# An antibody Fv against peroxisome biogenesis protein 5

The starting design is an antibody Fv that sits on a helical surface of peroxisome biogenesis protein 5 from Chlamydomonadales. Every structure and binding outcome here is computed, and none is measured.

Target sequence: MRAWTNLGISYANLGEYDRSAAFYVRALGLNAAAEHVWGYLRTSLACSGRLELMGAVESKDLAALQTALPLE

Starting design: VH: QVQLVQSGAEVKKPGASVKVSCKASGYTFTDYKIHWVRQAPGQGLEWMGETRINFGYTTYNEKFKGKATMTRDTSTSTAYMELSSLRSEDTAVYYCTIEDFLKLALPYWGQGTLVTVSS VL: DIVMTQTPLSLSVTPGQPASISCRSSQSLVLDDDYIFLEWYLQKPGQSPKLLIYKGSNRESGVPDRFSGSGSGTGFTLKISRVEAEDVGVYYCFQGESDELTFGGGTKLEIK

Backbone model:
């Protein structure tokens, strides 16, 4: 959980927001109750311009986010 | 260059509280994560918790939940750690350290703050 | 919590000789086969800890190349190819993988 979150933060600081979001989604796959990580995900998706995914973030639709933001 | 300057040594009686400050300078990233680490006399290093500064999110080591309160003031680039209900076993040097997001490691350390709890 | 076990507890080395410090974790510190969450720190007498190695094997800026880190999974090693007097202190391994970060117990290096 923490390790995936830290990778997400690292890539956000590099400006690689799509990859940052994918790492946060992996972290949420381990603990979907982590409210701070949902906040991080929202920020990275906004910075990446993936505004079409904001509905899934607000409804916490993890399955949709995992499909839209695969690692690699 | 990144510098972490901590508040000075404190001597406290059992039952009191202490608030240690850690001021960051020379750090140009828009956000950072600060950690607190303690070292009792003659002992090893023990991680206490971390705060992501701009988000204000804090994660505590379970051992220190209820004992330590970690806060920050983003306007002054200063983190704080407050210890409540001090006991003699709380005597230690307390370090702050900043995580580097690229290295995912702790390259920047404060000088340490000795807190002594004695009657 | 991930338990970090360092061996040996102390080490006395003749200058110019090699030294090796082991660190074992109770769980893997490697995420997705690519990301290693293991660090090494040196605390010289009277000083704050200093980062030596991050991500298992990467030397921090200013760290001499006689220091090397290796290992994966649950077993990690810090090696010093030729020990110098300035290397005296306590070496700590540290894991950043779990939700509660843990240091090893430390290994004290002394000069014979």
């Amino acid at each position: 959980m923490r390790a995936w979150t830290n990778l997400g933060i690292s890539y956000a600081n590099l400006g690689e927001y799509d990859r940052s979001a994918a790492f946060y989604v992996r972290a949420l796959g381990l603990n979907a109750a982590a409210e701070h990580v949902w906040g991080y995900l929202r920020t990275s998706l906004a910075c990446s311009g993936r505004l079409e995914l904001m509905g899934a973030v607000e409804s916490k639709d993890l399955a949709a986010l995992q499909t839209a933001l695969p690692l690699e | 260059q990144v510098q972490l300057v901590q508040s000075g040594a404190e001597v406290k009686k059992p039952g009191a509280s202490v608030k240690v400050s850690c001021k960051a300078s020379g750090y140009t990233f828009t956000d950072y994560k600060i950690h607190w680490v303690r070292q009792a006399p003659g002992q090893g290093l023990e991680w206490m918790g971390e705060t992501r500064i701009n988000f204000g999110y804090t994660t505590y080591n379970e051992k220190f939940k209820g004992k330590a309160t970690m806060t920050r003031d983003t306007s002054t680039s200063t983190a704080y750690m407050e210890l409540s209900s001090l006991r003699s076993e709380d005597t230690a040097v307390y370090y702050c350290t900043i995580e580097d997001f690229l290295k995912l490691a702790l390259p920047y350390w404060g000088q340490g703050t000795l807190v002594t709890v004695s009657s | 919590d991930i338990v970090m076990t360092q061996t040996p507890l102390s080490l006395s080395v003749t200058p110019g000789q090699p030294a090796s410090i082991s660190c074992r974790s109770s769980q893997s510190l490697v995420l997705d086969d690519d990301y290693i969450f293991l660090e090494w720190y040196l605390q010289k007498p009277g000083q704050s800890p200093k980062l030596l190695i991050y991500k298992g094997s990467n030397r921090e800026s200013g760290v001499p190349d006689r220091f090397s880190g290796s290992g994966s999974g649950t077993g990690f090693t810090l090696k010093i190819s030729r020990v110098e007097a300035e290397d005296v202190g306590v070496y700590y391994c540290f894991q950043g993988e779990s939700d509660e970060l843990t240091f090893g117990g430390g290994t004290k290096l002394e000069i014979k």

Numbering is sequential along each chain and follows no antibody scheme. Target R2 forms salt bridges with VH E50 and E99, while VL L31, D32, Y35 and F37 cover target A3, W4, L7 and F23. VH F101, L102 and L104 lie along target N6, I9, N13 and L14, and VH R52, F55 and Y57 reach target H36 and Y40. Each round edits the baseline, the best design so far.

## The surface around target R2, W4 and N6

Round 1 changes VH F to Y at position 29 and VH E to Y at position 99. F29 has no steady target contact, while E99 pairs with target R2 and hydrogen-bonds to target N6. The change is predicted to help binding, and both edits are kept.

VH Y99 retains the bond to target N6 and also packs against it, as VH F101 now does. VH R52 gains a hydrogen bond to target Y40. Closer packing may outweigh the lost salt bridge, though neither edit is tested alone.

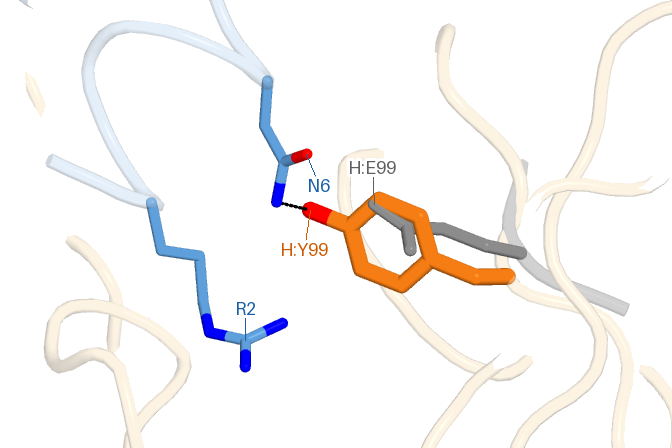
VH E to Y at position 99 beside target R2 and N6, with the old side chain gray, the new one orange and target residues blue. In every panel, a dashed line is a polar contact in that particular model; only those that persist from model to model count as bonds in the text.

Round 2 changes VL L to F at position 31 and VL D to Q at position 99. L31 rests on target A3 and W4, and D99 hydrogen-bonds to target R2. Predicted binding worsens sharply, and the baseline stays. No reliable pose emerges, so contacts cannot explain the loss. Crowding by the ring and removal of a charge near the arginine are both possible.

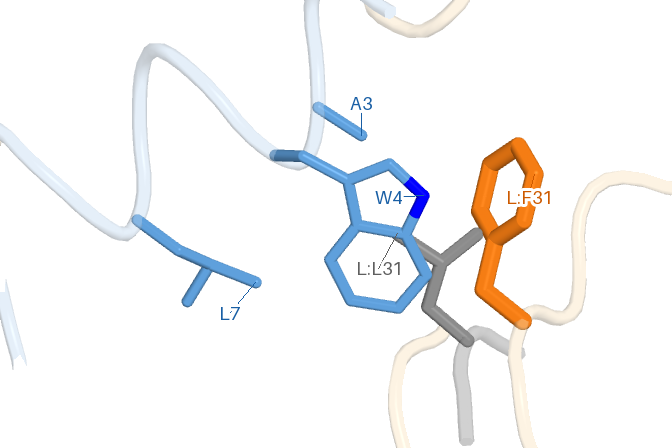
VL L to F at position 31, with target A3, W4 and L7.

## VH CDR2 and VL CDR3

Round 3 changes VH R to T at position 52 and VL S to G at position 98. R52 lies against target I9 and Y40, hydrogen-bonding to the latter, and the S98 backbone bonds to target R2. The variant is predicted to associate about as readily as the baseline and is not kept.

VH T52 only grazes target Y40, but VH D31 gains a hydrogen bond there, which may compensate. VL G98 preserves the backbone bond, which needs no side chain.

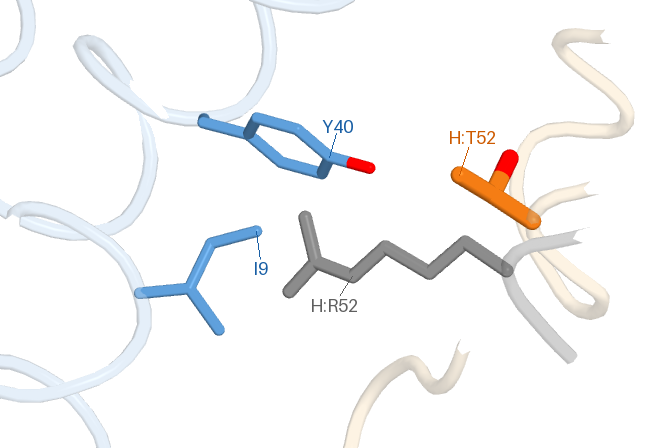
VH R to T at position 52, with target I9 and Y40.

Round 4 changes VH R to N at position 52, VH Y to L at 99, VL E to Y at 97 and VL L to V at 101. On the target, the old residues touch I9 and Y40, N6, A3 and R2, respectively. In summary, the prediction is neutral, and the baseline stays.

VH N52 and D31 hydrogen-bond to target Y40, and VL V101 still meets target R2. VH L99 and VL Y97 make only faint contact, so gains and losses may cancel.

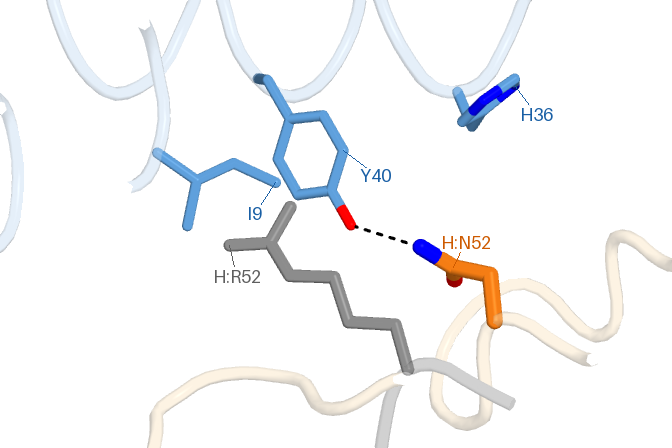
VH R to N at position 52, with target I9, H36 and Y40.

## The aromatic contacts

Round 5 changes VH Y to K at position 57 and VL Y to R at position 35. Y57 sits against target H36, and Y35 covers target L7 and F23. The change hurts predicted binding and is dropped.

VH K57 still reaches target H36, while VL R35 keeps target L7 but loses F23. Flexible, charged side chains probably cover these surfaces less well than rings.

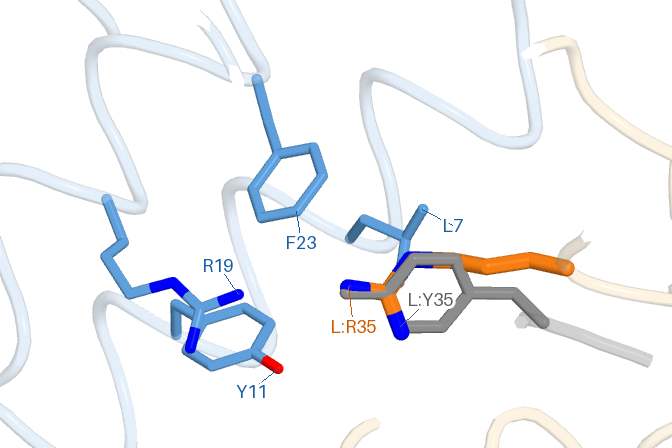
VL Y to R at position 35, with target L7, Y11, R19 and F23.

Round 6 changes VH F to R at position 101 and VH L to G at position 104. Both old residues touch target N6, and F101 also meets target I9 and bonds through its backbone to target S10. Modelled binding worsens greatly, and the edits are discarded. There is no dependable pose to inspect, but removing two hydrophobic side chains plausibly disrupts the center of the interface.

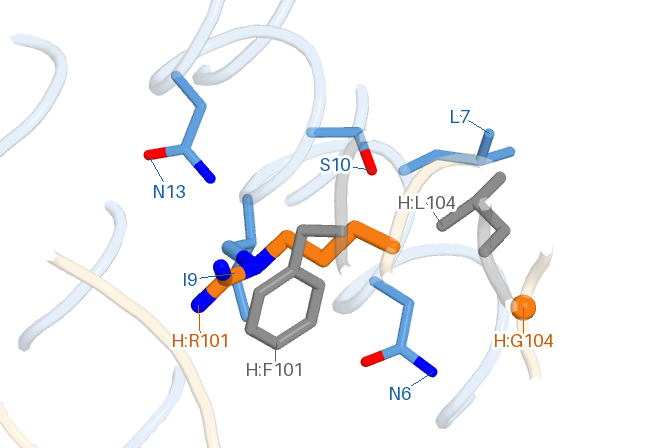
VH F to R at position 101 and L to G at 104, with target N6, L7, I9, S10 and N13.

## Target R2, A3 and the stretch from N6 to N13

Round 7 changes VH R to G at position 52 and VL L to P at position 101. R52 contacts target I9 and Y40, and L101 leans on target R2. The variant is predicted to associate more readily and becomes the baseline.

VH G52 makes no lasting contact, and VL P101 stays against target R2. VH Y29 now packs against target N13 and VH E50 against target R2, although two VL backbone bonds disappear. The loops may settle better with less bulk in one and a rigid proline in the other.

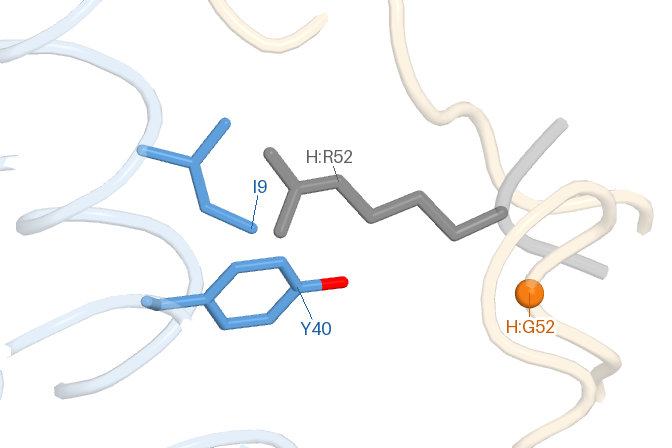
VH R to G at position 52, with target I9 and Y40.

Round 8 changes VH F to A at position 101 and VL E to Y at position 97. F101 contacts target N6, I9 and S10, while E97 just brushes target A3. The predicted result is a setback, and the baseline stays.

VH A101 keeps target I9 and S10 but loses N6, and VL Y97 packs against target A3. Two contacts with target R2 also go. The missing phenyl ring is a likely cause, since alanine fills little of its space.

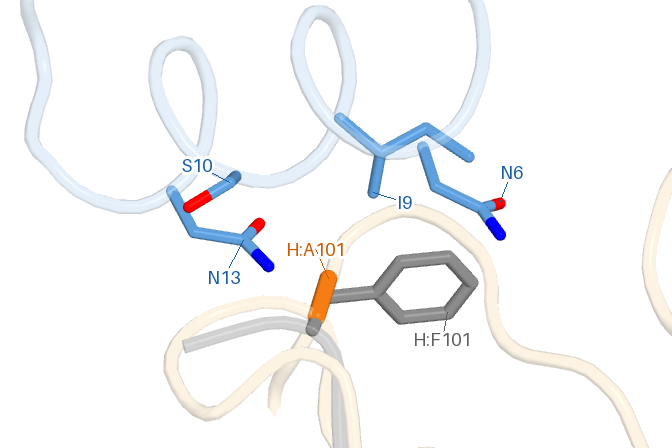
VH F to A at position 101, with target N6, I9, S10 and N13.

Round 9 changes VH D to N at position 31 and again VL E to Y at position 97. D31 hydrogen-bonds to target Y40, and E97 grazes target A3. The change is neutral for predicted binding and is not kept.

VH N31 meets target I9 and hydrogen-bonds to target N13, while VL Y97 again covers target A3. The same target R2 contacts go as in round 8, which points to the alanine as that round's problem.

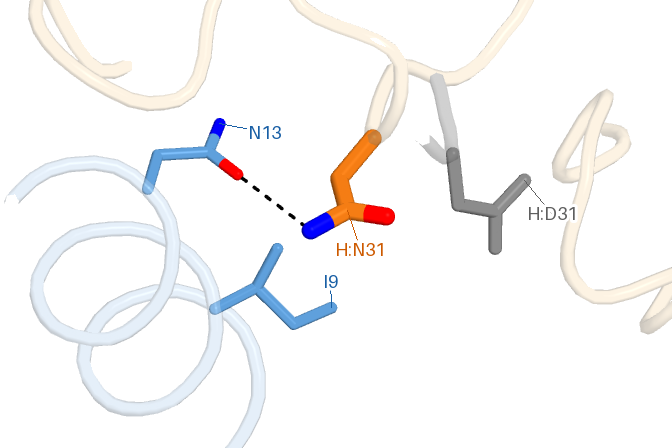
VH D to N at position 31, with target I9 and N13 and the old binder overlaid on the new pose.

Round 10 changes VH Y to F at position 99 and VL D to L at position 99. The tyrosine packs against and hydrogen-bonds to target N6, while the aspartate touches target M1 and bonds to the target R2 backbone. Computed binding worsens, and both edits are dropped.

VH F99 still packs but has no hydroxyl for the bond, and VL L99 scarcely reaches target R2. Lost polar contacts probably matter, perhaps more in VL, since round 4 tolerates leucine at VH 99.

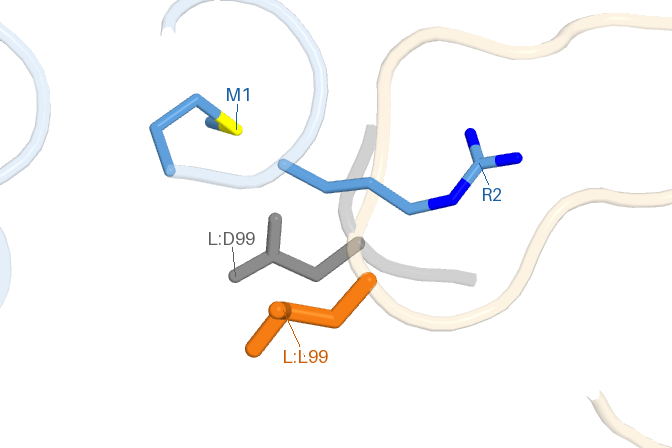
VL D to L at position 99, with target M1 and R2.

## Target H36 and Y40 and the CDR3 loops

Round 11 changes VH F to Q at position 55 and VH F to H at position 101. F55 rests on target H36, and F101 contacts target N6, I9 and S10. The variant is expected to associate about as readily as the baseline, which stays.

VH Q55 lies against target Y40. VH H101 preserves the phenylalanine's contacts and adds a hydrogen bond to target N6, suggesting that another flat ring can serve here.

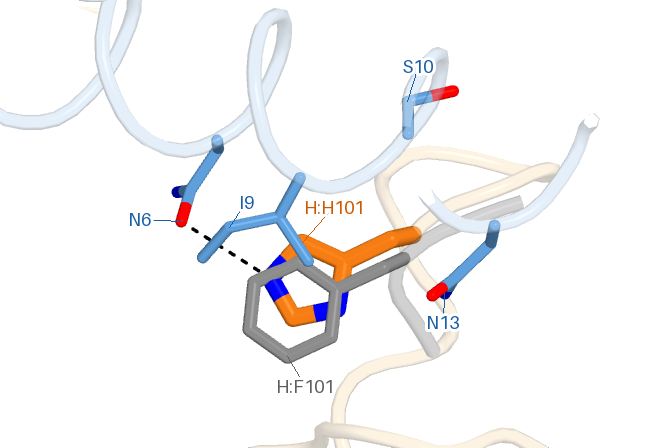
VH F to H at position 101, with target N6, I9, S10 and N13.

Round 12 changes VH K to Y at position 33, VH G to N at 52, VH F to Y at 55 and VL G to S at 96. K33 bonds to target N6 but sits near the like charge of target R2. G52 has no steady contact, F55 touches target H36, and the G96 backbone bonds to target R2. Overall, this is a predicted improvement, and all four edits carry forward.

VH Y33 and N52 hydrogen-bond to target Y40, VH Y55 spans target H36 and Y40, and VL S96 makes little contact. Relieving repulsion and surrounding target Y40 may both contribute.

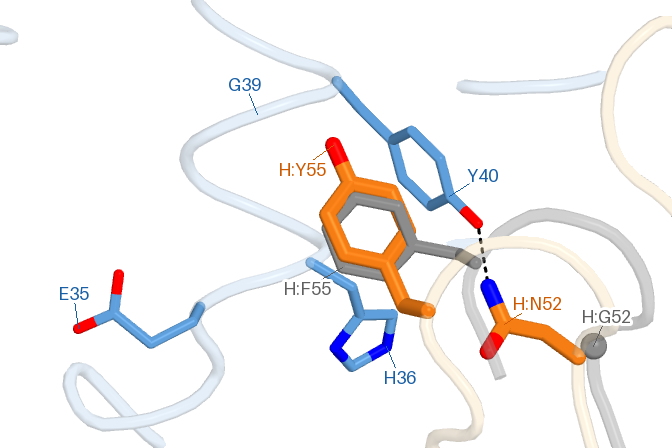
VH F to Y at position 55 and G to N at 52, with target E35, H36, G39 and Y40.

Round 13 changes VH Y to A at position 57, VH F to L at 101, VL S to A at 96 and VL P to A at 101. Y57 covers target M1 and H36, and F101 contacts target N6, I9 and S10. S96 skims target R2 and A3, and P101 rests on target R2. The change badly hurts predicted binding and is discarded.

VH L101 keeps the ring's contacts, but the alanines touch little or nothing, and VH Y33 and Y99 lose their hydrogen bonds. The damage probably reflects packing lost at several sites.

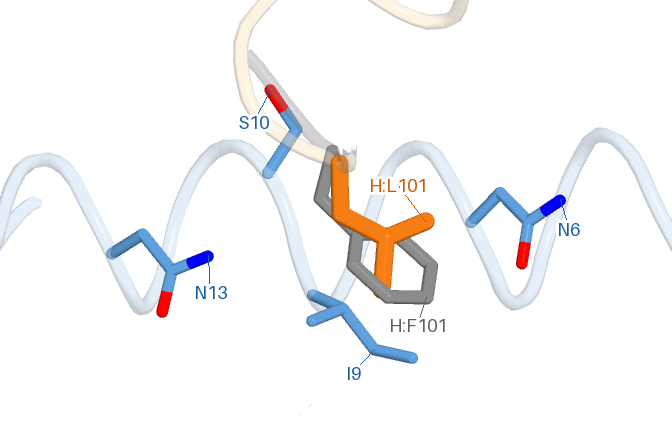
VH F to L at position 101, with target N6, I9, S10 and N13.

## The loops around target R2 and A3

Round 14 changes VL E to Y at position 97 and VL E to P at position 100. E97 lightly touches target A3, and E100 has no steady contact. Predicted binding improves, and both edits join the baseline.

VL Y97 packs against target A3 with a backbone-to-backbone hydrogen bond, and VL D99 gains a salt bridge to target R2, though VH D31 and N52 lose their bonds to target Y40. VL P100 stays off the target but may shape the loop, since the same tyrosine brings no net gain in earlier combinations.

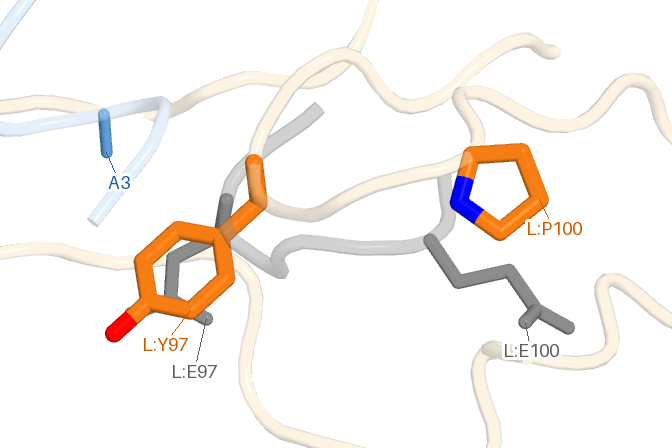
VL E to Y at position 97 and E to P at 100, with target A3.

Round 15 changes VH Y to V at position 29, VH H to E at 35, VH E to W at 50 and VL S to Y at 96. Y29 lies against target N13, E50 forms a salt bridge with target R2, and H35 and S96 graze that arginine. The prediction amounts to a large setback, and the baseline stays.

VH V29 loses target N13. VH E35 supplies a new salt bridge to target R2, and VH W50 and VL Y96 press against that arginine while VL P101 loses it. Despite the added contacts, two large rings may crowd the site.

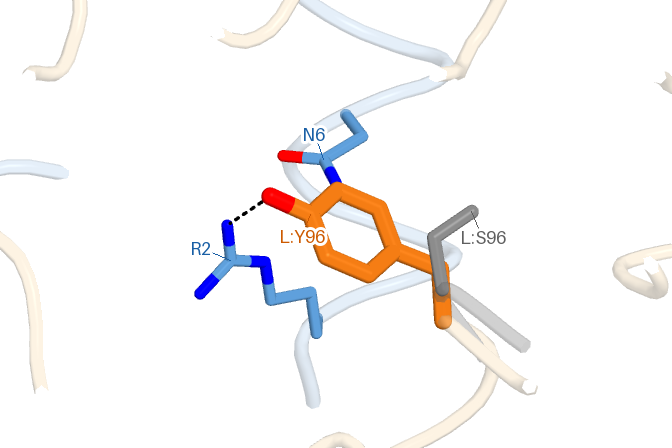
VL S to Y at position 96, with target R2 and N6.

## The patch at target L7, L14 and F23

Round 16 changes VH L to V at position 102 and VL Y to V at position 35. L102 touches target L14, while Y35 covers target L7 and F23 and hydrogen-bonds to target Y11 and R19. The change hurts modelled binding and is dropped.

VH V102 still meets target L14, but VL V35 keeps only target L7. As in round 5, losing the tyrosine's ring is a likely cause, here along with its hydrogen bonds.

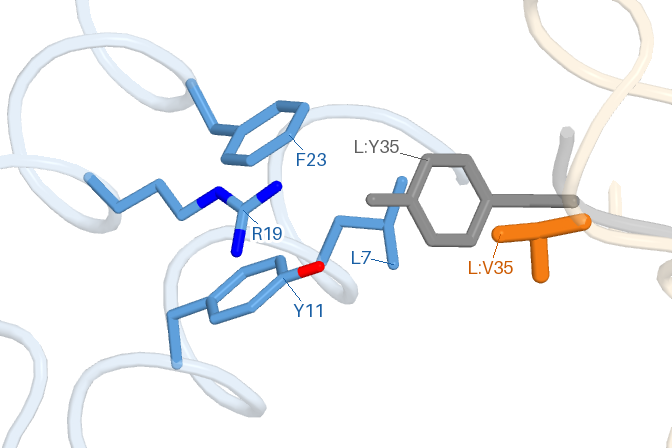
VL Y to V at position 35, with target L7, Y11, R19 and F23.

## The whole interface

The best design comes from round 14 and carries the edits of rounds 1, 7, 12 and 14, with VH 52 ending as asparagine. Its interface is modelled with confidence, and it is predicted to bind far better than the start.

Final design: VH: QVQLVQSGAEVKKPGASVKVSCKASGYTYTDYYIHWVRQAPGQGLEWMGETNINYGYTTYNEKFKGKATMTRDTSTSTAYMELSSLRSEDTAVYYCTIYDFLKLALPYWGQGTLVTVSS VL: DIVMTQTPLSLSVTPGQPASISCRSSQSLVLDDDYIFLEWYLQKPGQSPKLLIYKGSNRESGVPDRFSGSGSGTGFTLKISRVEAEDVGVYYCFQSYSDPPTFGGGTKLEIK

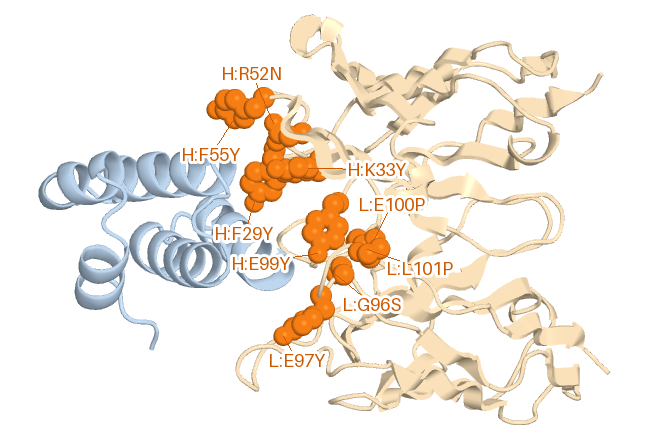
The final complex, with the target pale blue, the binder pale orange and side chains that differ from the start as orange spheres.

Because edits always come in groups, preferences at single positions are inferences. The predictions favor a flat ring, F or possibly H, at VH 101 against target N6, I9 and S10, and tyrosine at VL 35 over target L7 and F23. They favor tyrosines at VH 33, 55 and 57 around target H36 and Y40, while VH 52 tolerates several small residues.

At target R2 and A3, they favor acids at VH 50 and VL 99, with VL Y97 accompanied by prolines at VL 100 and 101. The leucines at VL 31 and VH 102 and 104 supply packing that appears worth keeping. The predictions argue against replacing the rings at VH 57, VH 101 or VL 35 with aliphatic or positively charged side chains, removing the VL 99 aspartate, or surrounding target R2 with bulky rings at VH 50 and VL 96.